Designing a minibinder against a Flavobacteriaceae phasin

The target was a phasin family protein from Flavobacteriaceae, or possibly one domain of it. The site ran along much of the chain and was almost entirely helical, mixing nonpolar side chains with charged and polar ones.

Target sequence: MATTSKRAKQSLIEKAAYGALGMATKVNDFALKTTERAFTKSFEMSEKCVGVTGKIVKKGLQVSAAQQEMTFDILESIKKKVIKK

Starting binder, 91 residues: SIAIVREALRNVSESKALIVLDMQFQERTNNFLDNWIDETKDDDLRAFLKRIARDLKAEDVKHNAQLDRIDARLNEFRAALERMLAELESQ

Here is the predicted structure of the unmutated complex.
Amino acid sequence: MATTSKRAKQSLIEKAAYGALGMATKVNDFALKTTERAFTKSFEMSEKCVGVTGKIVKKGLQVSAAQQEMTFDILESIKKKVIKK
Amino acid sequence: SIAIVREALRNVSESKALIVLDMQFQERTNNFLDNWIDETKDDDLRAFLKRIARDLKAEDVKHNAQLDRIDARLNEFRAALERMLAELESQ
Repeated sequence: MATTSKRAKQSLIEKAAYGALGMATKVNDFALKTTERAFTKSFEMSEKCVGVTGKIVKKGLQVSAAQQEMTFDILESIKKKVIKK
Repeated sequence: SIAIVREALRNVSESKALIVLDMQFQERTNNFLDNWIDETKDDDLRAFLKRIARDLKAEDVKHNAQLDRIDARLNEFRAALERMLAELESQ
């Protein structure tokens, strides 16, 4: 049976890791679905429509990439705290 | 106008670079987890990290399928923009 300190350490890691994974998954899903929706919403090929579409797509991809980077930063921070003690 | 279409073409180029960067960040995270697993001596913690790494890799598969679909749409969009630009420049 694990000690109280070992159990508490594992509980903290589990909460942080699944919290980070869940957050990254939800934000990435929203950003990429929004990006796909921008293409799927059958826009007229007017100059105004293409400008807006390009901006929405780029922004969605920027958010997705930032969340992937943040997932690494969160996991690195958790490891740092675990190893420090 | 021609300027709006050229801006959209630049946004397509930047968007494709962001897809590559997204996948590079995924690789860095997976490598970090693999190294952390290798360093971990505690059997219970190592098994938990392996489960997290497996779940993250499964999410990467879904995420990359979305990125692939978006990349295909970007190729179609670029082709349409190039046709539009050629028409505007021929006037």

The binder's first helix lay mainly against the target's later stretch, from about G54 to K79, and its second mainly against the earlier stretch, from about I13 to T53. All structures and binding effects here came from a prediction model, not from laboratory tests. Each step made one or more changes to the incumbent, the best binder so far.

Step 1. The changes were D42V/F48L/M84I. Binder D42 had formed a salt bridge with target K6, while F48 lay against target I13, E14 and Y18, and M84 against target E47 and V50. The variant was predicted to be on par with the incumbent, which stayed. The salt bridge disappeared, the leucine met target Q10, I13 and E14, and the isoleucine only grazed target M45. New contacts elsewhere may have offset the losses.

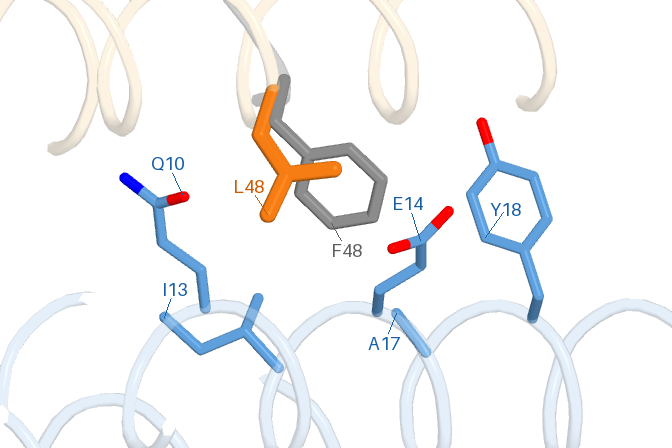
Binder change F48L near target Q10, I13, E14, A17 and Y18, with the old side chain gray, the new one orange and target residues blue. Each close-up shows one of several predicted models, with close polar atoms joined by dashes; some don't hold up in repeat predictions, and the text doesn't count them.

Step 2. L67Y replaced a leucine that rested against target L32. The modelled interface bound no differently, and the change was dropped. The tyrosine kept that contact and hydrogen-bonded to target Q68, but binder H63 lost its hydrogen bond to target S64, so one polar interaction may simply have replaced another.

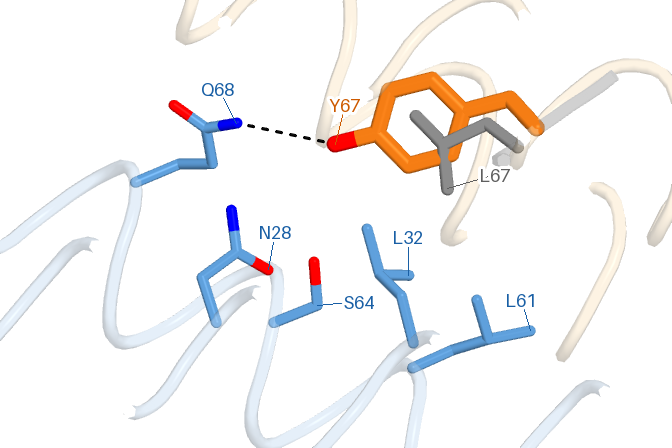
Binder change L67Y with target N28, L32, L61, S64 and Q68.

Step 3. E59H replaced a glutamate lying against target T25. It did not alter predicted binding and was not kept. The histidine still touched target T25 and added a hydrogen bond to target D29. Such a bond can be worth little when both partners could bond to water instead.

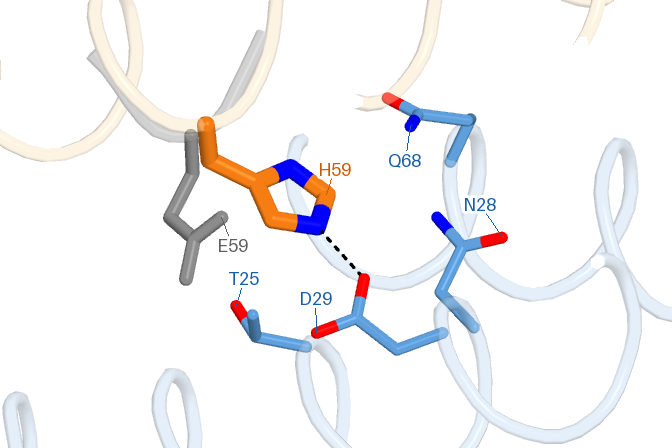
Binder change E59H with target T25, N28, D29 and Q68.

Step 4. Next came N11D/F25L/H63W. Binder N11 had touched target G54 and hydrogen-bonded to K58, and F25 had covered target A65, Q68 and E69. Binder H63 had touched target N28 and L32 and hydrogen-bonded to S64. With these changes, the binder was predicted to bind more tightly, and it became the incumbent. The aspartate made a salt bridge with target K58, and the leucine retained target A65 and Q68. The tryptophan spanned target A24, T25, N28, L32 and Q68 and hydrogen-bonded to D29. Charge pairing and the broader ring were both plausible contributors, but this step could not separate them.

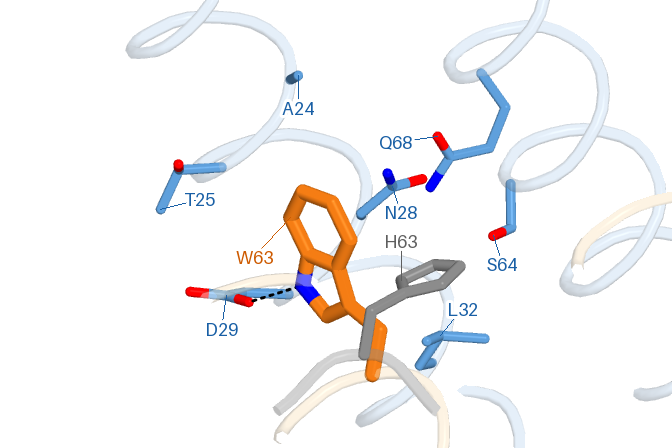
Binder change H63W with target A24, T25, N28, D29, L32, S64 and Q68.

Step 5. The changes were F32I/L45K/L67V. Binder F32 had reached target F72, L75, E76 and K79, L45 had skimmed target Q10 and I13, and L67 had met target L32. The predicted hold on the target was looser, so the incumbent stood. The isoleucine retained only target F72, the lysine touched target I83, and the valine stayed on target L32. Losing the wide phenyl ring was a plausible cause, although it was not tested alone.

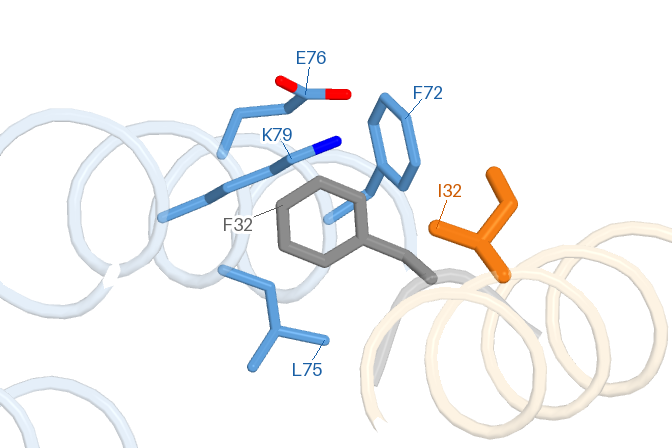
Binder change F32I with target F72, L75, E76 and K79.

Step 6. R28K altered an arginine lying across target F72. The result was a binder expected to match the incumbent, and it was set aside. The lysine made the same contact, probably because both residues offer an aromatic ring a long carbon chain ending in a positive charge.

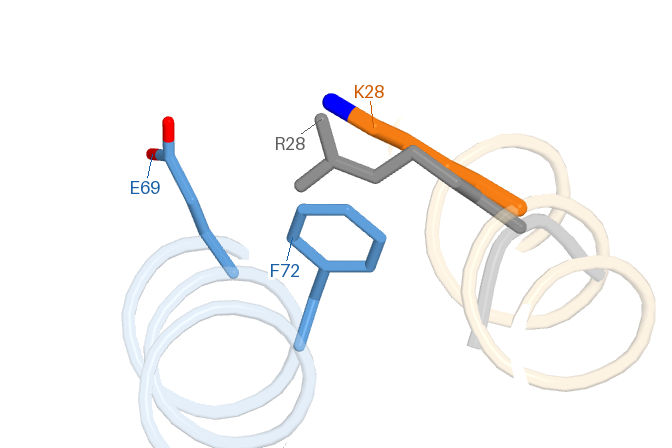
Binder change R28K with target E69 and F72.

Step 7. L18M exchanged a leucine nestled against target L61 and Q62. For this variant, the computed interface bound no differently, and leucine was retained. Methionine touched the same residues, suggesting that either medium-sized nonpolar side chain could cover this patch.

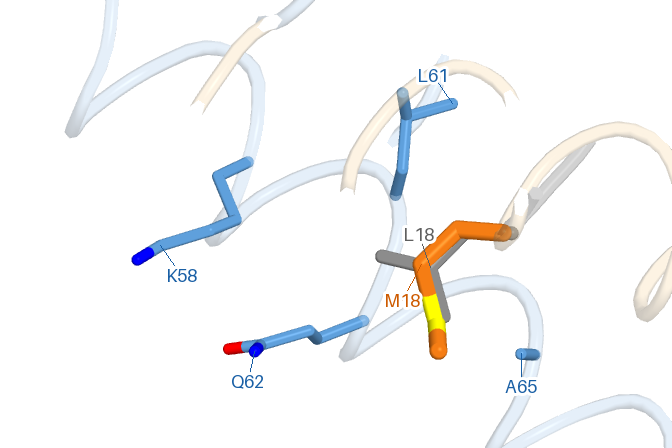
Binder change L18M with target K58, L61, Q62 and A65.

Step 8. The changes were L18F/F32Y/L74W. Binder L18 had contacted target L61 and Q62, F32 had spanned target F72, L75, E76 and K79, and L74 had met target F39. Together they reduced predicted binding and were discarded. The new rings kept those partners, except that the tyrosine lost target K79. Every side chain had grown without finding a new partner, so crowding was possible, but no single change could be blamed.

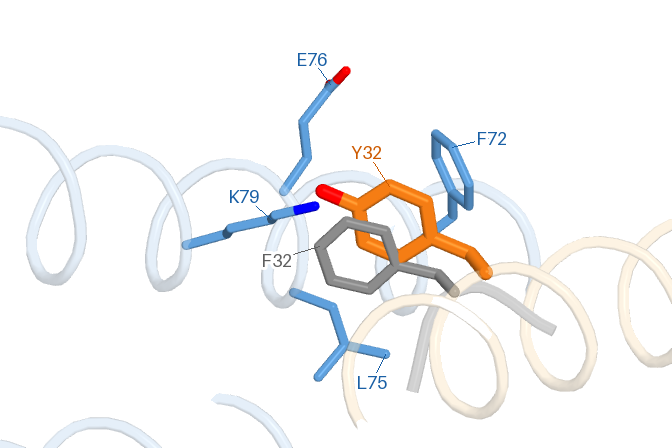
Binder change F32Y with target F72, L75, E76 and K79.

Step 9. This step made D22N/L25V/E59I. Binder D22 had hydrogen-bonded to target S64, L25 had touched target A65 and Q68, and E59 sat near the like-charged target D29. The binder appeared in the model to bind just as tightly, and the incumbent remained. The asparagine added hydrogen bonds to target Q68 and the backbone of L61, the valine met target Q68 and E69, and the isoleucine reached target L21. Extra hydrogen bonds and removal of a charge repulsion thus brought no net gain in this combination.

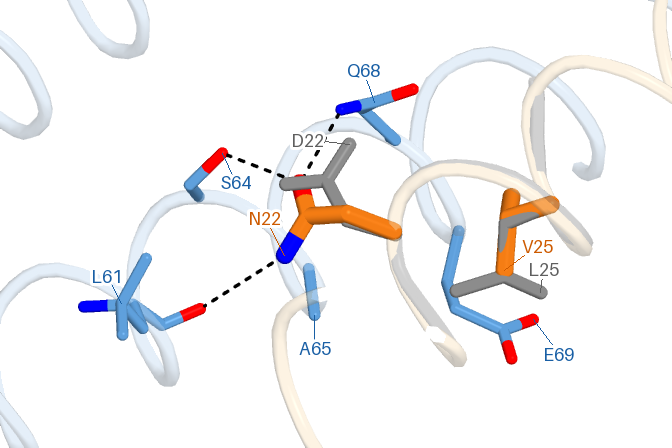
Binder changes D22N/L25V with target L61, S64, A65, Q68 and E69.

Step 10. The changes were S15L/I52Y/Q66Y. Binder S15 had only brushed target V57, K58 and L61, and I52 had rested on target A17, Y18 and L21. Binder Q66 had touched target L32 and hydrogen-bonded to E36. The modelled hold was looser, and none was kept. The leucine met target K58, Y52 added target L75 and a hydrogen bond to the backbone of A17, and Y66 hydrogen-bonded to target T35. However, binder D11 lost its close fit against target G54 and K58, hinting that the added bulk displaced existing contacts.

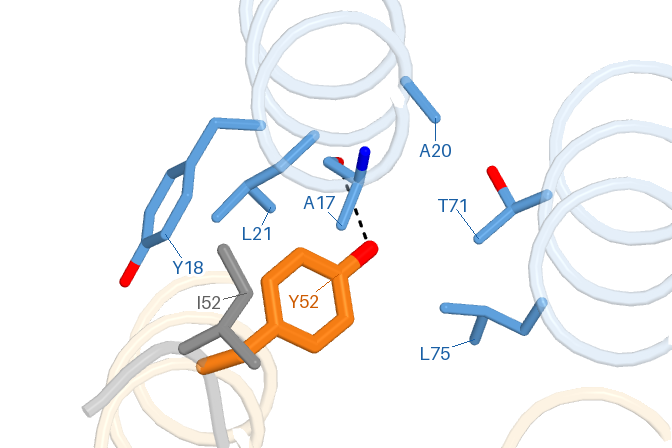
Binder change I52Y with target A17, Y18, A20, L21, T71 and L75.

Step 11. Next was L33I/D55Q/F77W. Binder L33 had touched target L75, D55 had hydrogen-bonded to target Y18, and F77 had lain among target F39, M45, V50, T53 and G54. The variant was predicted to be about as good as the incumbent and was not adopted. The isoleucine kept target L75, the glutamine traded its predecessor's bond for contact with target L21, and the tryptophan retained all but target M45. That largely nonpolar patch seemed to accept either ring.

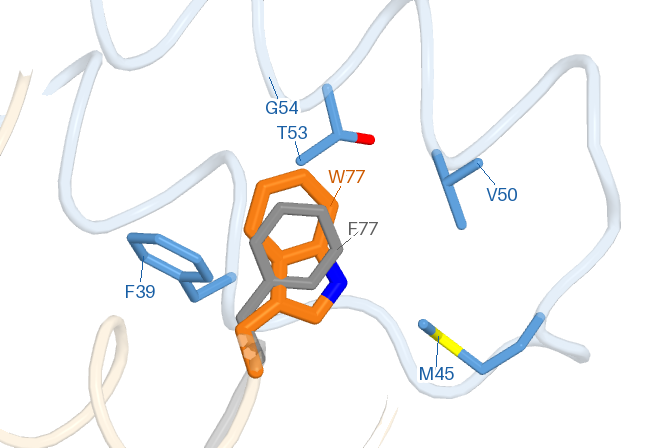
Binder change F77W with target F39, M45, V50, T53 and G54.

Step 12. The changes were S1W/E14D/L81R. The backbone of binder S1 had hydrogen-bonded to target E47, E14 had formed a salt bridge with target K58, and L81 had touched target V50. The interface was computed to bind worse, so the incumbent stayed. The tryptophan touched target E47 without the hydrogen bond, the aspartate kept the salt bridge, and the arginine lay against target V50. The lost bond or a charge beside a nonpolar valine could have been responsible.

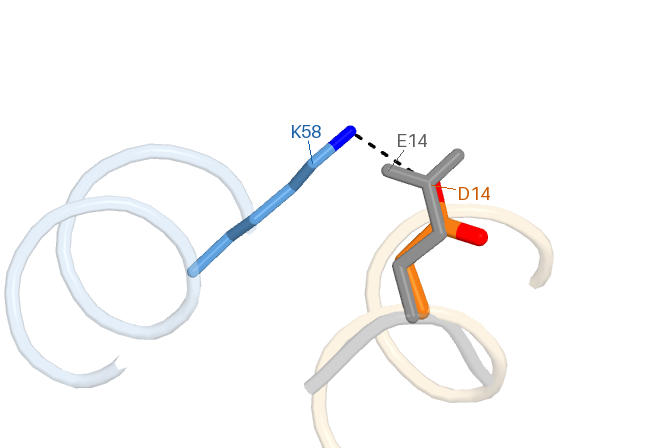
Binder change E14D with target K58.

Step 13. S15T added a methyl group to a serine that scarcely reached target V57, K58 and L61. It reduced predicted binding and was rejected. The threonine pressed against target K58 and L61, while binder Q26 lost target Q68 and binder F77 lost target M45 and G54. As with the leucine in step 10, a larger side chain here may have nudged the helices out of their preferred fit.

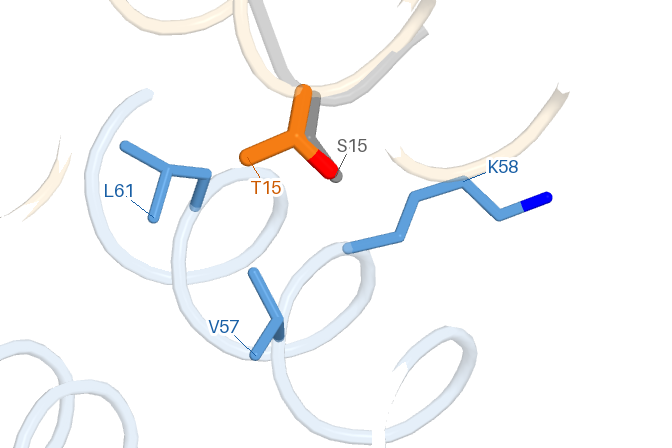
Binder change S15T with target V57, K58 and L61.

Step 14. E14D, now alone, shortened the glutamate that paired with target K58. The binder was expected to bind just as tightly, and glutamate stayed. The salt bridge survived, so either acid seemed adequate. This pointed to S1W, L81R or the combination as the source of the decline in step 12.

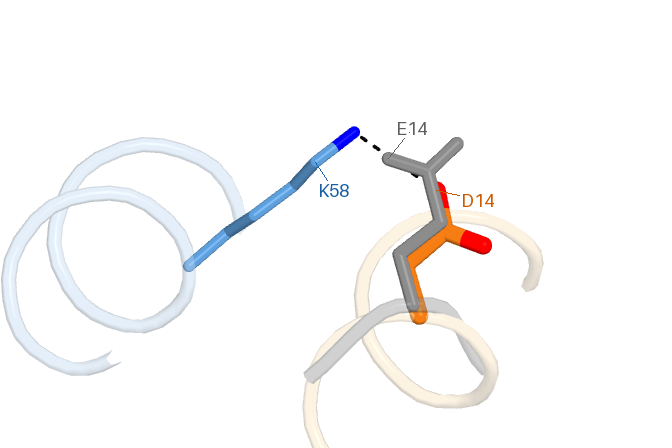
Binder change E14D with target K58.

Step 15. I52L replaced an isoleucine set against target A17, Y18 and L21. The predicted hold was tighter, and this variant became the incumbent. The leucine kept target A17 and Y18 but lost L21, while binder D55 settled against target Y18 and binder I70 regained target L32. These contacts did not clearly explain the gain. Leucine branches farther from the backbone and generally suits helices better, which may have eased the fit.

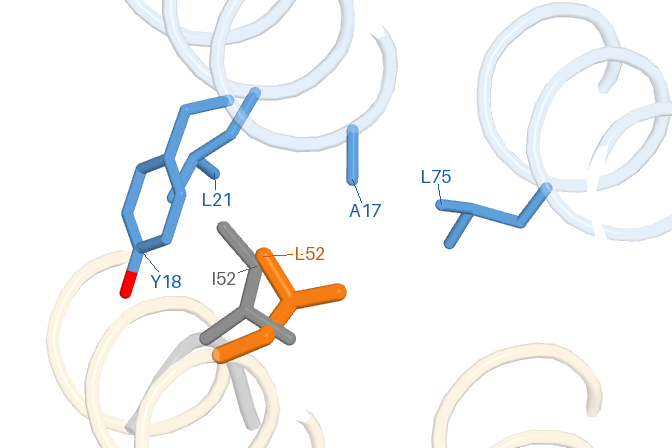
Binder change I52L with target A17, Y18, L21 and L75.

Step 16. L74G removed a side chain that touched target F39. The model placed this binder on par with the incumbent, which was retained. Glycine hardly reached the target's ring, so the leucine's contact seemed dispensable, perhaps because binder R73 and F77 also covered it.

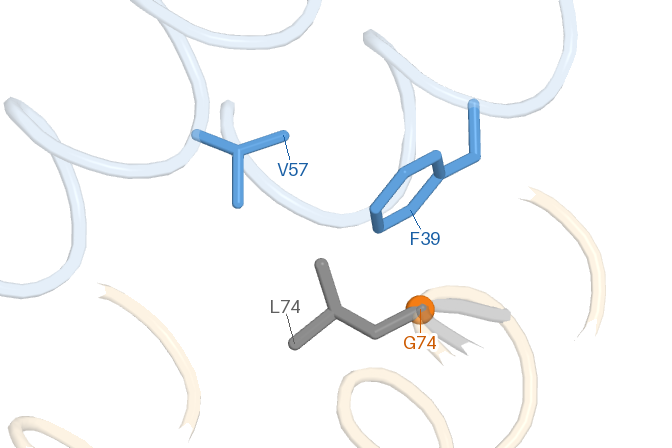
Binder change L74G with target F39 and V57.

Step 17. The changes were A8V/I19T/L56Q. Binder A8 had grazed target V50, I19 had rested on target L61, and L56 had skimmed target L21. The modelled interface bound no differently, and the changes were dropped. The valine made fuller contact with target V50, the threonine kept target L61, and the glutamine stayed at the fringe. Small gains and losses may have cancelled.

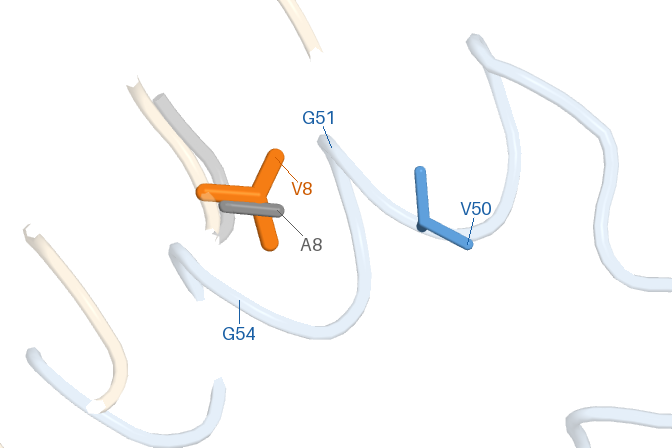
Binder change A8V with target V50, G51 and G54.

Step 18. D55A removed a carboxylate that touched and hydrogen-bonded to target Y18. It did not alter predicted binding and was not carried forward. The alanine lost both interactions and only brushed target L21. Together with step 11, this suggested that the hydrogen bond contributed little.

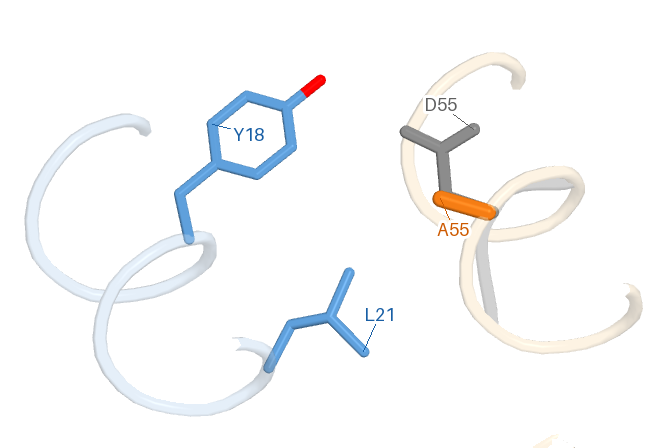
Binder change D55A with target Y18 and L21.

Step 19. W63F replaced the tryptophan that spanned target A24, T25, N28, L32 and Q68 and hydrogen-bonded to D29. With this change, the binder was predicted to bind less tightly, so tryptophan stayed. Phenylalanine retained only target T25 and N28 and had no ring NH to donate. Tryptophan's breadth, its hydrogen bond or both probably mattered, which supported a role for H63W in step 4.

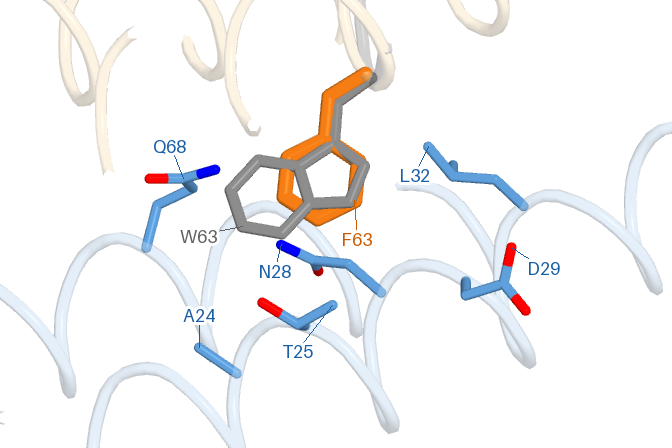
Binder change W63F with target A24, T25, N28, D29, L32 and Q68.

The best design was the incumbent from step 15, carrying N11D/F25L/I52L/H63W. It was predicted to bind far better than the starting binder, with a confidently modelled interface.

Final sequence: SIAIVREALRDVSESKALIVLDMQLQERTNNFLDNWIDETKDDDLRAFLKRLARDLKAEDVKWNAQLDRIDARLNEFRAALERMLAELESQ

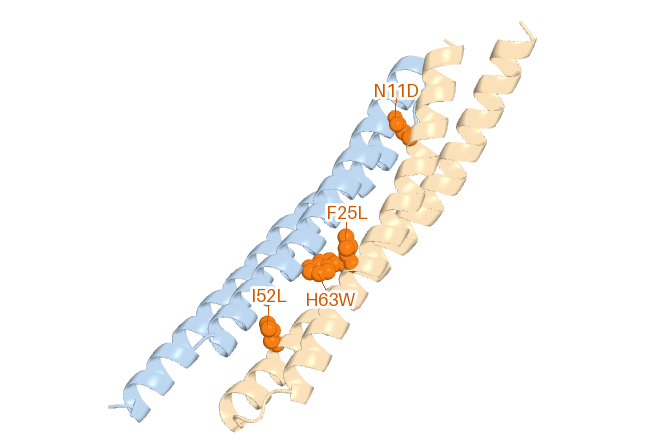
The final complex, with the target pale blue, the binder pale orange and side chains that differ from the start as orange spheres.

For this target, the predictions most clearly favored two binder residues: tryptophan at 63, spreading across target A24 to L32 and donating a hydrogen bond to D29, and leucine at 52, against target A17 and Y18. The best design also placed acids at binder 11 and 14 beside target K58, a medium nonpolar residue at 18 against target L61, and an aromatic ring at 77 near target F39 and V50. Phenylalanine at binder 32, over target F72 and L75, looked worth keeping, though it was only changed alongside other residues.

The predictions argued against enlarging binder S15 or shrinking W63 to phenylalanine. More tentatively, they disfavored tyrosine at binder 52, arginine at 81 and tryptophan at 1. Binder positions 55, 59 and 74 tolerated very different side chains, and extra hydrogen bonds from 22, 59 or 67 brought no evident benefit. Overall, the predictions favored side chains that fitted the target's helices closely over the mere addition of bulk or polar contacts.